The starting design is a helical minibinder of 75 residues, and its target is the zinc ribbon domain-containing bacterial regulatory protein FmdB.

Starting design: SKELDDYLDVYVREARKAKSVKEIEKVGRLFAQFVEMEYGYIESKRAFRRFMRRVRSGGRLGRRAYRRLRRRANQ

Target: MTTPYHLSYACTECRKSFKRHVNLMEEIPKELSCPDCGKPAINLGRHFKPPKKSDKKQWEKIKFLIDNGFRFQKIRTGSGHHETIPYPETLEEAKEFVEKNKQYAKS

Predicted complex (target, then binder):
């Protein structure tokens, strides 16, 4: 049985993303080659929605988060782990976010 | 959630097709990685316990795989 599952891969060089069907019975790639430039496009999950290509500030924020180990993975805290930490809206907020949440960063 | 329950069913179905303990363990790792990616670490631990229980009820091979998965989870 084929399970439909699409992940967004983002290329910060080209400021675009693309979706790929993945096989949940195989390892899910952390990156793919960007179809436009060949540089790495990073897996940002199922719900990532890219900002407009012209929104360079948002793409700078996204690159900063990725470079610091945050690929929009869900972060849950609090008693019972029912609280989800929202991702920052601006680059300035992202700088604070990375410092406060270092323990959740991924390689 | 209902979405997570549906994914659990898919992975359990694949584990029941397996012909070795190692194959079942691989399916379990992939399920745990998927749930962690989508729902976070705590949810992945809870979902993995559900996967282990479903695998245990799948016959002799499943019970053997369950014991190995439980030992590793407790270590």
């Amino acid at each position: 049985m084929t399970t439909p599952y699409h992940l967004s891969y983002a290329c910060t060089e080209c400021r675009k993303s693309f979706k790929r069907h993945v096989n949940l019975m195989e390892e899910i790639p952390k990156e793919l080659s960007c179809p436009d430039c060949g540089k790495p496009a990073i897996n940002l999950g199922r719900h990532f929605k890219p900002p407009k290509k012209s929104d360079k500030k948002q793409w700078e924020k996204i690159k900063f988060l990725i470079d610091n180990g945050f690929r929009f993975q869900k972060i849950r805290t609090g008693s019972g782990h029912h609280e989800t930490i929202p991702y920052p809206e601006t680059l300035e907020e992202a700088k604070e976010f990375v410092e406060k949440n270092k323990q959740y960063a991924k390689s | 959630s209902k979405e997570l329950d549906d994914y659990l069913d898919v992975y359990v179905r694949e584990a029941r097709k397996a012909k070795s303990v190692k194959e079942i363990e691989k399916v379990g790792r992939l399920f745990a990685q998927f749930v962690e990616m989508e729902y976070g670490y705590i949810e992945s631990k809870r979902a993995f316990r559900r996967f282990m229980r479903r695998v245990r009820s799948g016959g002799r091979l499943g019970r053997r795989a369950y014991r190995r998965l439980r030992r590793r989870a407790n270590q």

Residues belong to the binder unless marked as the target's. Helix 1 lays Y7, Y11 and E14 along a hydrophobic patch formed by target Y5, L24 and M25. Helix 2 covers that patch and the adjoining loop, as far as target I28, with L30, F34 and M37. E3 and E38 form salt bridges with target R46, and E43 forms one with target R76.

All structures and outcomes here come from computation, not measurement. Each trial alters the parent sequence, meaning the best design so far.

## Trial 1

What does reversing a charge on helix 1 with R13E do?

Result: Predicted binding is about the same. Neither side chain keeps a steady contact with the target, and gains elsewhere, including a salt bridge from E3 to target K74, bring no clear benefit. R13 stays.

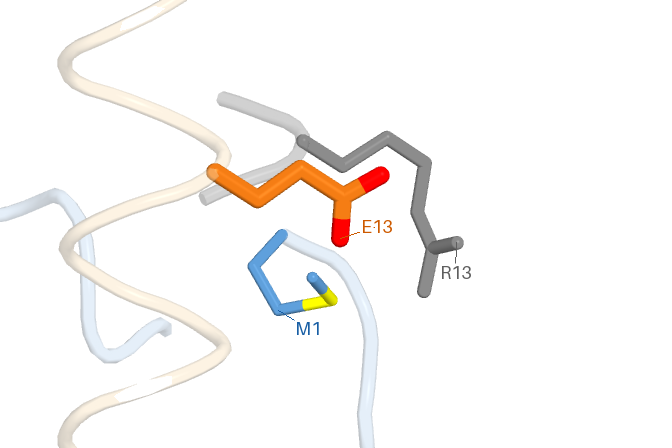
R13E near target M1, with the old side chain gray, the new one orange and the target blue. Dashes in these pictures mark polar contacts in a single prediction; only those that persist from model to model count as bonds in the text.

## Trial 2

How does E14Q, which removes a charge from helix 1, fare?

Result: The modelled interaction is essentially unchanged, so E14 remains. Glutamate and glutamine both rest against target M25, suggesting that this contact depends on their shared shape more than on charge.

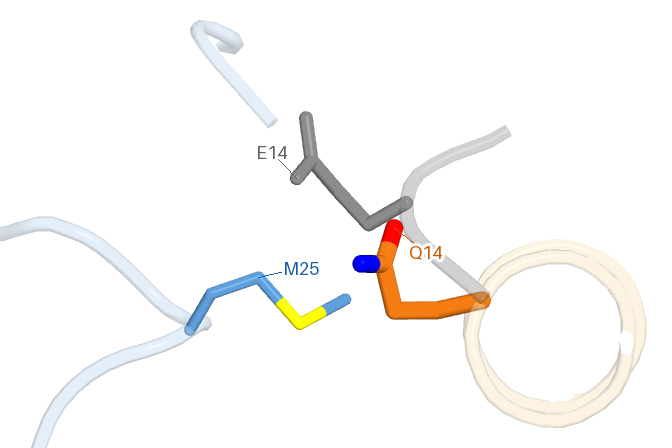
E14Q beside target M25.

## Trial 3

What happens when Y11L replaces a helix 1 ring with a branched side chain?

Result: The variant is predicted to bind about as well, and is not kept. Leucine still touches target M25 but loses tyrosine's hydrogen bond to the backbone of target L24. The binder shifts and Y7 bonds to that backbone instead, which may compensate.

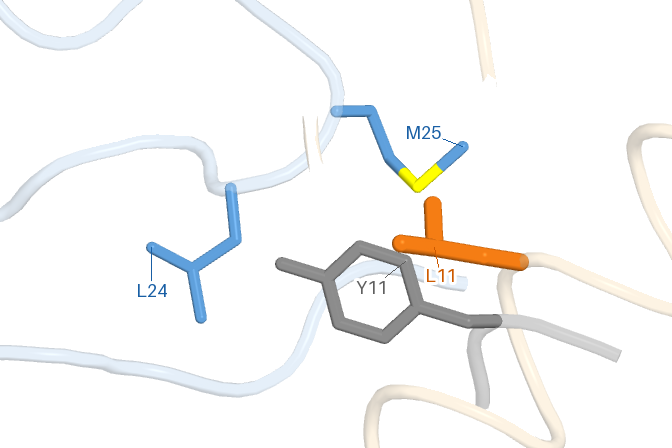
Y11L with target L24 and M25.

## Trial 4

Y7K puts a flexible, charged side chain on helix 1. What follows?

Result: Y7K is predicted to strengthen binding and enters the parent sequence. Tyrosine lay against target Y5 and L24, which lysine only grazes. However, the binder repositions, letting Q33 hydrogen-bond to the backbone of target E26 and I28 and lean on target E27. The benefit plausibly comes from this new hold on the loop.

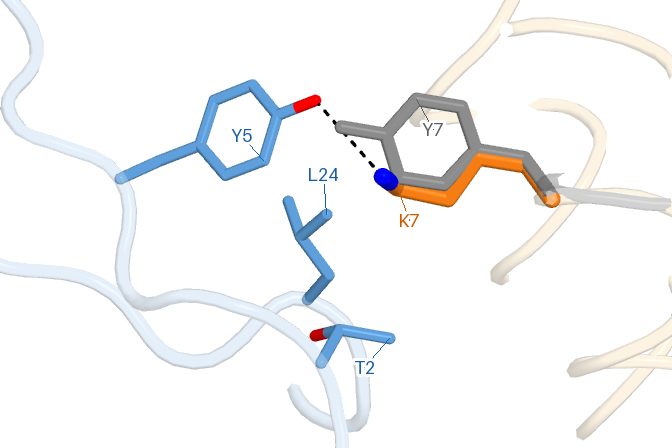
Y7K near target T2, Y5 and L24, with the old binder overlaid on the new pose.

## Trial 5

What is the effect of removing a hydroxyl with Y11F?

Result: The modelled interaction gets stronger, and F11 is carried forward. The hydrogen bond to the backbone of target L24 goes, but the ring now packs against both target L24 and M25, while E43 regains its salt bridge to target R76. A nonpolar ring seems to suit this greasy pair; leucine, tried in an earlier parent sequence, reached only the methionine.

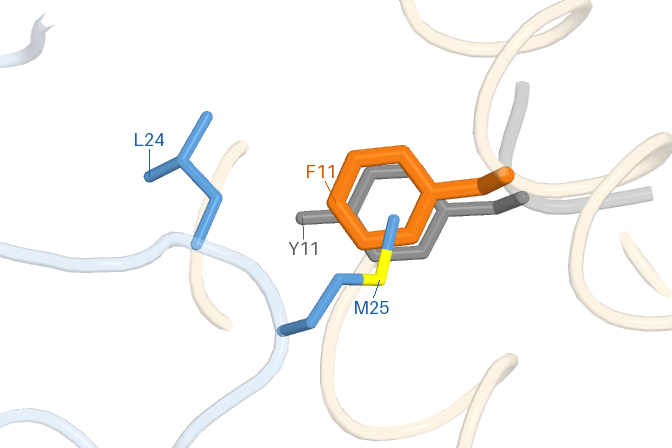
Y11F with target L24 and M25.

## Trial 6

Does S57P, a proline in helix 3, alter the prediction?

Result: It is computed to be roughly neutral, and S57 stays. Neither residue has a lasting contact with the target. Proline can disrupt a helix, but no clear cost shows here.

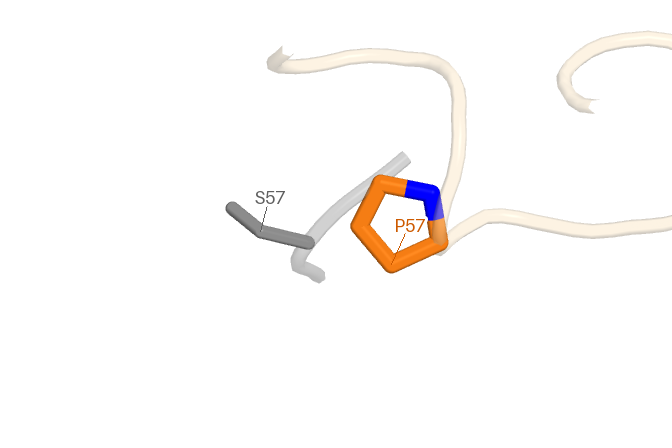
S57P, with no target residue near enough to draw.

## Trial 7

What does the extra bulk of V10W do on helix 1?

Result: Predicted binding hardly changes, so the mutation is set aside. Tryptophan packs against target M25, which valine only brushes. Elsewhere, hydrogen bonds to target K106 appear while E38 loses one to target H47, with no evident net gain.

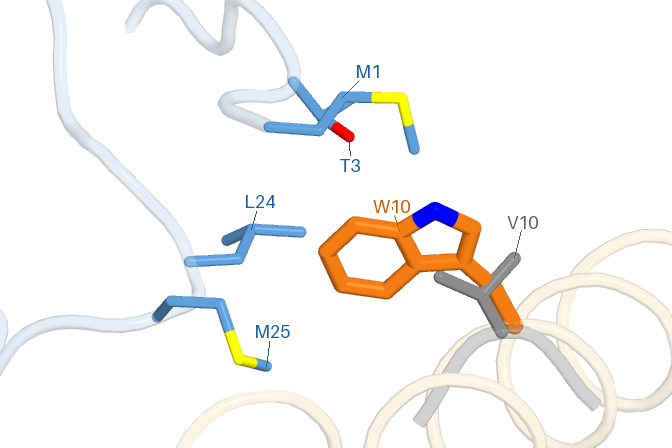
V10W among target M1, T3, L24 and M25.

## Trial 8

L30V shortens a hydrophobic side chain on helix 2. How does the complex respond?

Result: L30V is predicted to destabilize the complex greatly and is dropped. Valine keeps leucine's contacts with target M25 and E26 and adds target E27. Yet K7 loses its packing on target L24, Q33 its packing on target E27, and E38 its backbone hydrogen bond with target K74. Valine branches close to the backbone and favors helices less, so it may disturb how helix 2 sits.

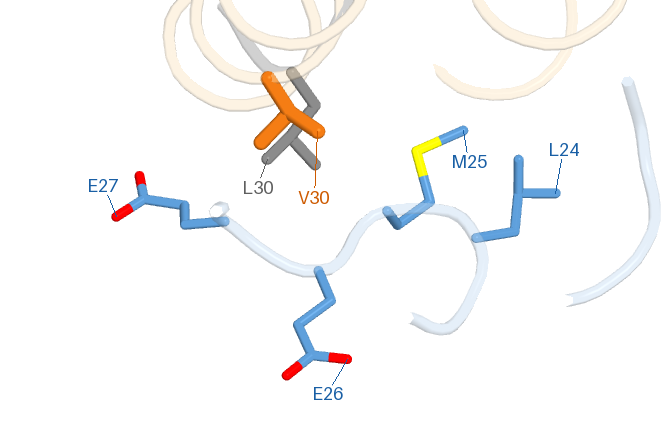
L30V against target L24, M25, E26 and E27.

## Trial 9

What comes of combining L30N on helix 2, S57R on helix 3 and R72L on helix 4?

Result: This design is predicted to bind worse, and the parent sequence stands. Asparagine still meets target M25 and E26 and adds a hydrogen bond to the former's backbone. Positions 57 and 72 have no steady target contact before or after. Losing leucine's nonpolar surface is the likely cost, though it is not isolated.

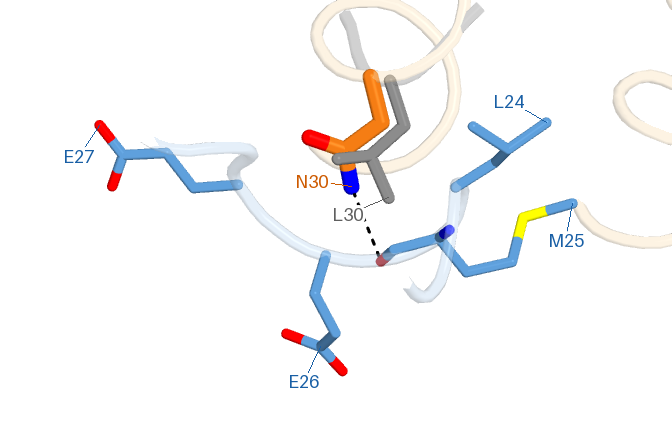
L30N against target L24, M25, E26 and E27.

## Trial 10

How do F11R on helix 1 and L30M and Y39L on helix 2 fare together?

Result: The modelled interaction gets much weaker, so none is kept. Arginine skims target L24 where phenylalanine covered target L24 and M25. L39 has a backbone hydrogen bond to target R76 but lacks tyrosine's packing on target K74 and R76. Methionine preserves the contacts of L30. The binder shifts, and the two lost rings are plausible causes whose effects cannot be separated.

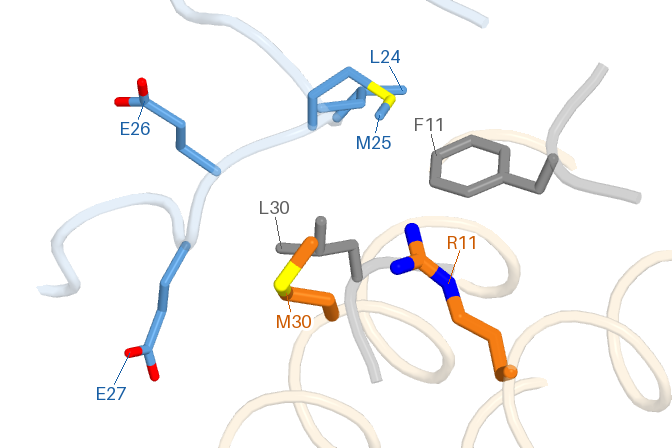
L30M and F11R with target L24, M25, E26 and E27.

## Trial 11

What happens when Y39G removes a side chain at the end of helix 2?

Result: Y39G is computed to be strongly unfavorable, and Y39 stays. Packing against target K74 and R76 dwindles to a glancing contact with the arginine, and neighboring E38 loses hydrogen bonds to target H47 and K74. The ring probably supports those long side chains, and glycine may also loosen the helix.

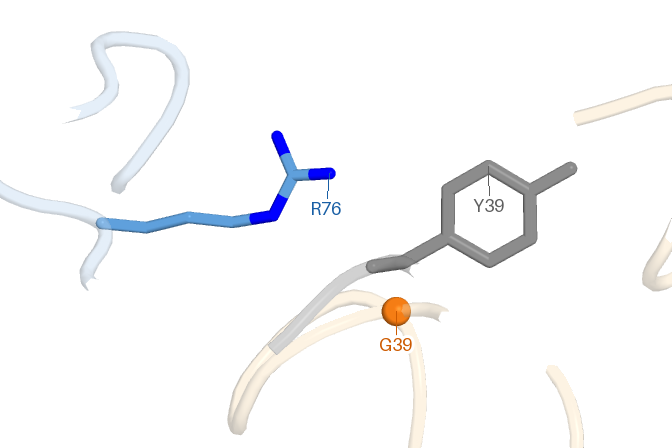
Y39G near target R76, with the old binder overlaid on the new pose.

## Trial 12

Q33I exchanges an amide for a hydrocarbon on helix 2. What is the outcome?

Result: It is predicted to weaken binding sharply and is rejected. Glutamine hydrogen-bonds to the backbone of target E26 and I28 and packs against target E27 and I28. The variant cannot be placed reliably, so its contacts are unknown, but isoleucine's side chain cannot make those bonds, which likely explains the loss.

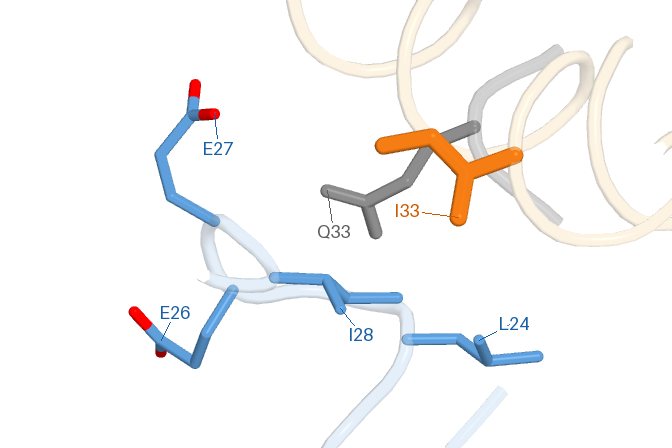
Q33I with target L24, E26, E27 and I28.

## Trial 13

What does V10W do when joined by Y41E and F48L on helix 3?

Result: The combination is predicted to stabilize the complex, and all three mutations enter the parent sequence. W10 packs against target M1 and M25, going well beyond valine's light touch, and V27 also reaches target M25. E41 hydrogen-bonds to target S107, whereas Y41 had no steady partner. Position 48 has none in either form. Since V10W alone was neutral, the gain appears to need at least one of the other mutations.

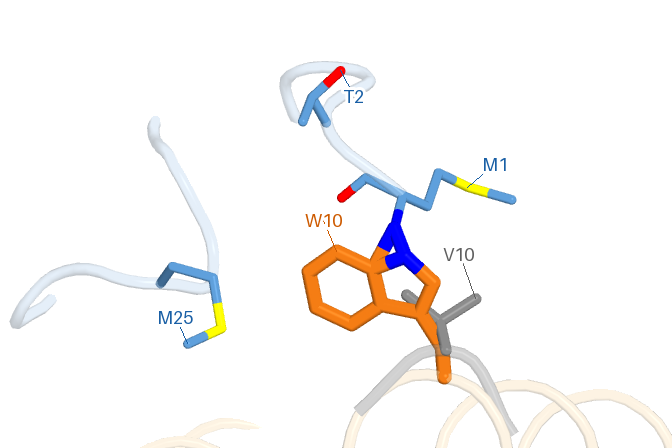
V10W with target M1, T2 and M25.

## Trial 14

What is the combined effect of E14K, L30M and E41Q, spread over helices 1 to 3?

Result: Modelled binding stays about level, and the parent sequence is retained. K14 lets go of target M25 and Q41 of target S107, while M30 keeps leucine's contacts with target M25 and E26. This suggests that methionine is tolerated and neither lost contact is essential.

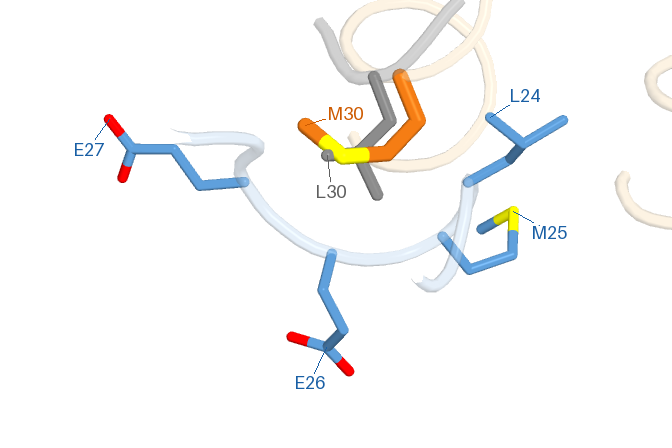
L30M against target L24, M25, E26 and E27.

## Trial 15

How does the design respond to F34G and E38Q on helix 2 with I42F on helix 3?

Result: It is predicted to bind far worse, and the set is discarded. In the parent sequence, F34 covers target Y5 and L24, E38 pairs with target R46, and I42 touches target Y104. No dependable arrangement emerges for the variant. Losing a ring, removing a charge and adding bulk could each contribute.

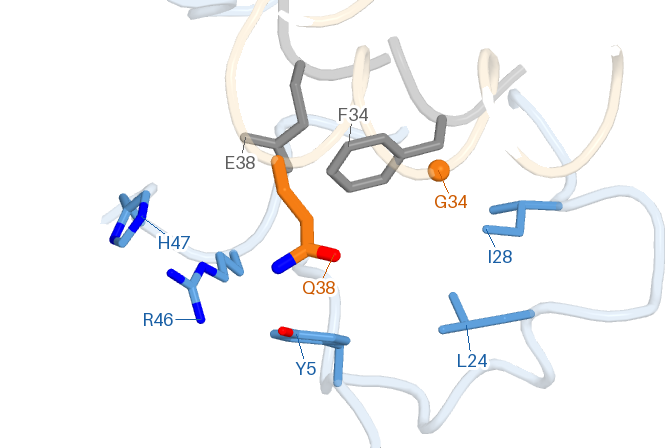
E38Q and F34G among target Y5, L24, I28, R46 and H47.

## Trial 16

E43L makes an acidic position on helix 3 nonpolar. What changes?

Result: There is little change in predicted binding, and E43 stays. The salt bridge to target R76 gives way to a faint contact with target H81. That bridge may be worth little because water competes for both charges.

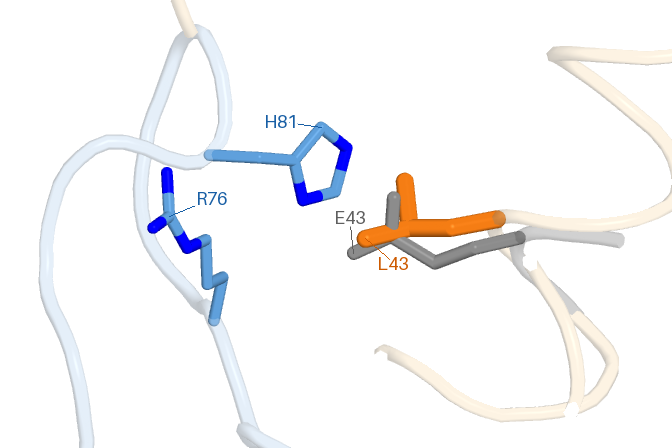
E43L near target R76 and H81.

## Trial 17

What follows when M37F adds a ring to helix 2?

Result: The mutation is computed to be unfavorable, so M37 remains. Methionine packs against target L7 and I28 and has a backbone hydrogen bond to target K106. Of these, phenylalanine keeps only target I28, meeting target K30 and N43 instead. A flexible chain seems to fit here better than a rigid ring.

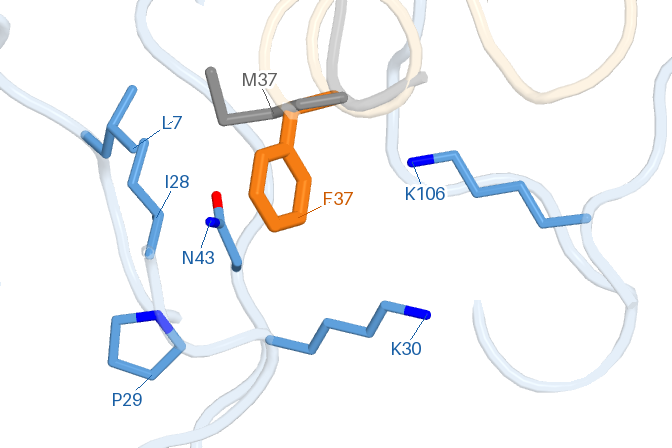
M37F among target L7, I28, P29, K30, N43 and K106.

## Trial 18

What do the interface mutations F11W, E38L and E43D do together?

Result: They are predicted to weaken binding greatly and are not kept. W11 still covers target L24 and M25, and D43 still pairs with target R76. L38 touches target Y5 and R46 but cannot form glutamate's salt bridge, and E3 loses its bridge to the same arginine. Leaving that charge unpaired is a likely cost, though K7 also loses its packing and no mutation is isolated.

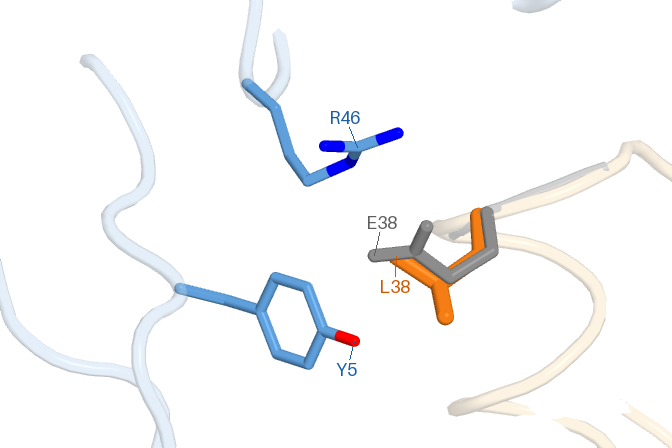
E38L with target Y5 and R46, the old binder overlaid on the new pose.

## Trial 19

How do the reversions W10V and E41Y fare alongside the loop mutation K19R?

Result: The modelled interaction gets weaker, and the parent sequence stands. Valine loses target M1 and scarcely reaches target M25, which V27 also leaves. Y41 lacks the hydrogen bond to target S107, and position 19 has no steady contact either way. Because losing that bond was tolerated in trial 14, reduced packing around position 10 is the likelier cause.

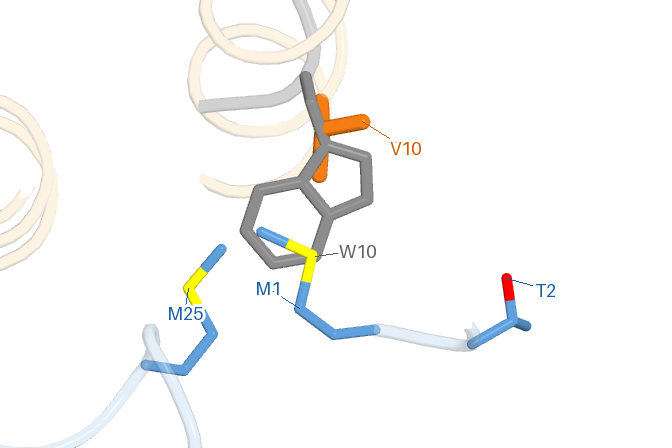
W10V with target M1, T2 and M25.

## What this target wants

The best design comes from trial 13. It carries Y7K, V10W, Y11F, Y41E and F48L, and is predicted to bind far better than the starting design, with a confidently modelled interface.

Final design: SKELDDKLDWFVREARKAKSVKEIEKVGRLFAQFVEMEYGEIESKRALRRFMRRVRSGGRLGRRAYRRLRRRANQ

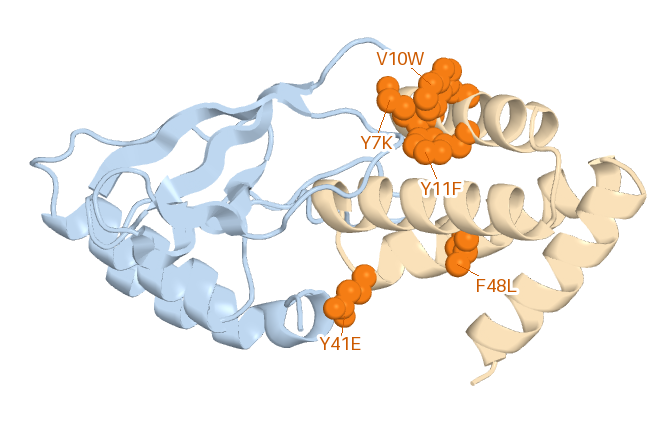
The final complex, with the target pale blue, the binder pale orange and side chains that differ from the start as orange spheres.

The predictions favor nonpolar cover over target Y5, L24, M25 and I28. That means phenylalanine at binder position 11, leucine or perhaps methionine at 30, and flexible methionine at 37. F34 and W10 also belong to this surface, although the evidence for their value comes only from combined mutations. At position 7, lysine is favored over tyrosine, apparently because it lets helix 2 settle against the target loop.

Around that patch, the predictions favor glutamine at 33 to bond with the backbone of target E26 and I28, tyrosine at 39 against target K74 and R76, and probably glutamate at 38 opposite target R46. Binder positions 13, 14, 43 and 57 tolerate the single mutations tried.

They disfavor valine and probably asparagine at 30, isoleucine at 33, phenylalanine at 37, and glycine in place of an interface ring. Helix 2 appears to carry much of the interface, and a new contact is not enough to improve predicted binding when the existing fit suffers.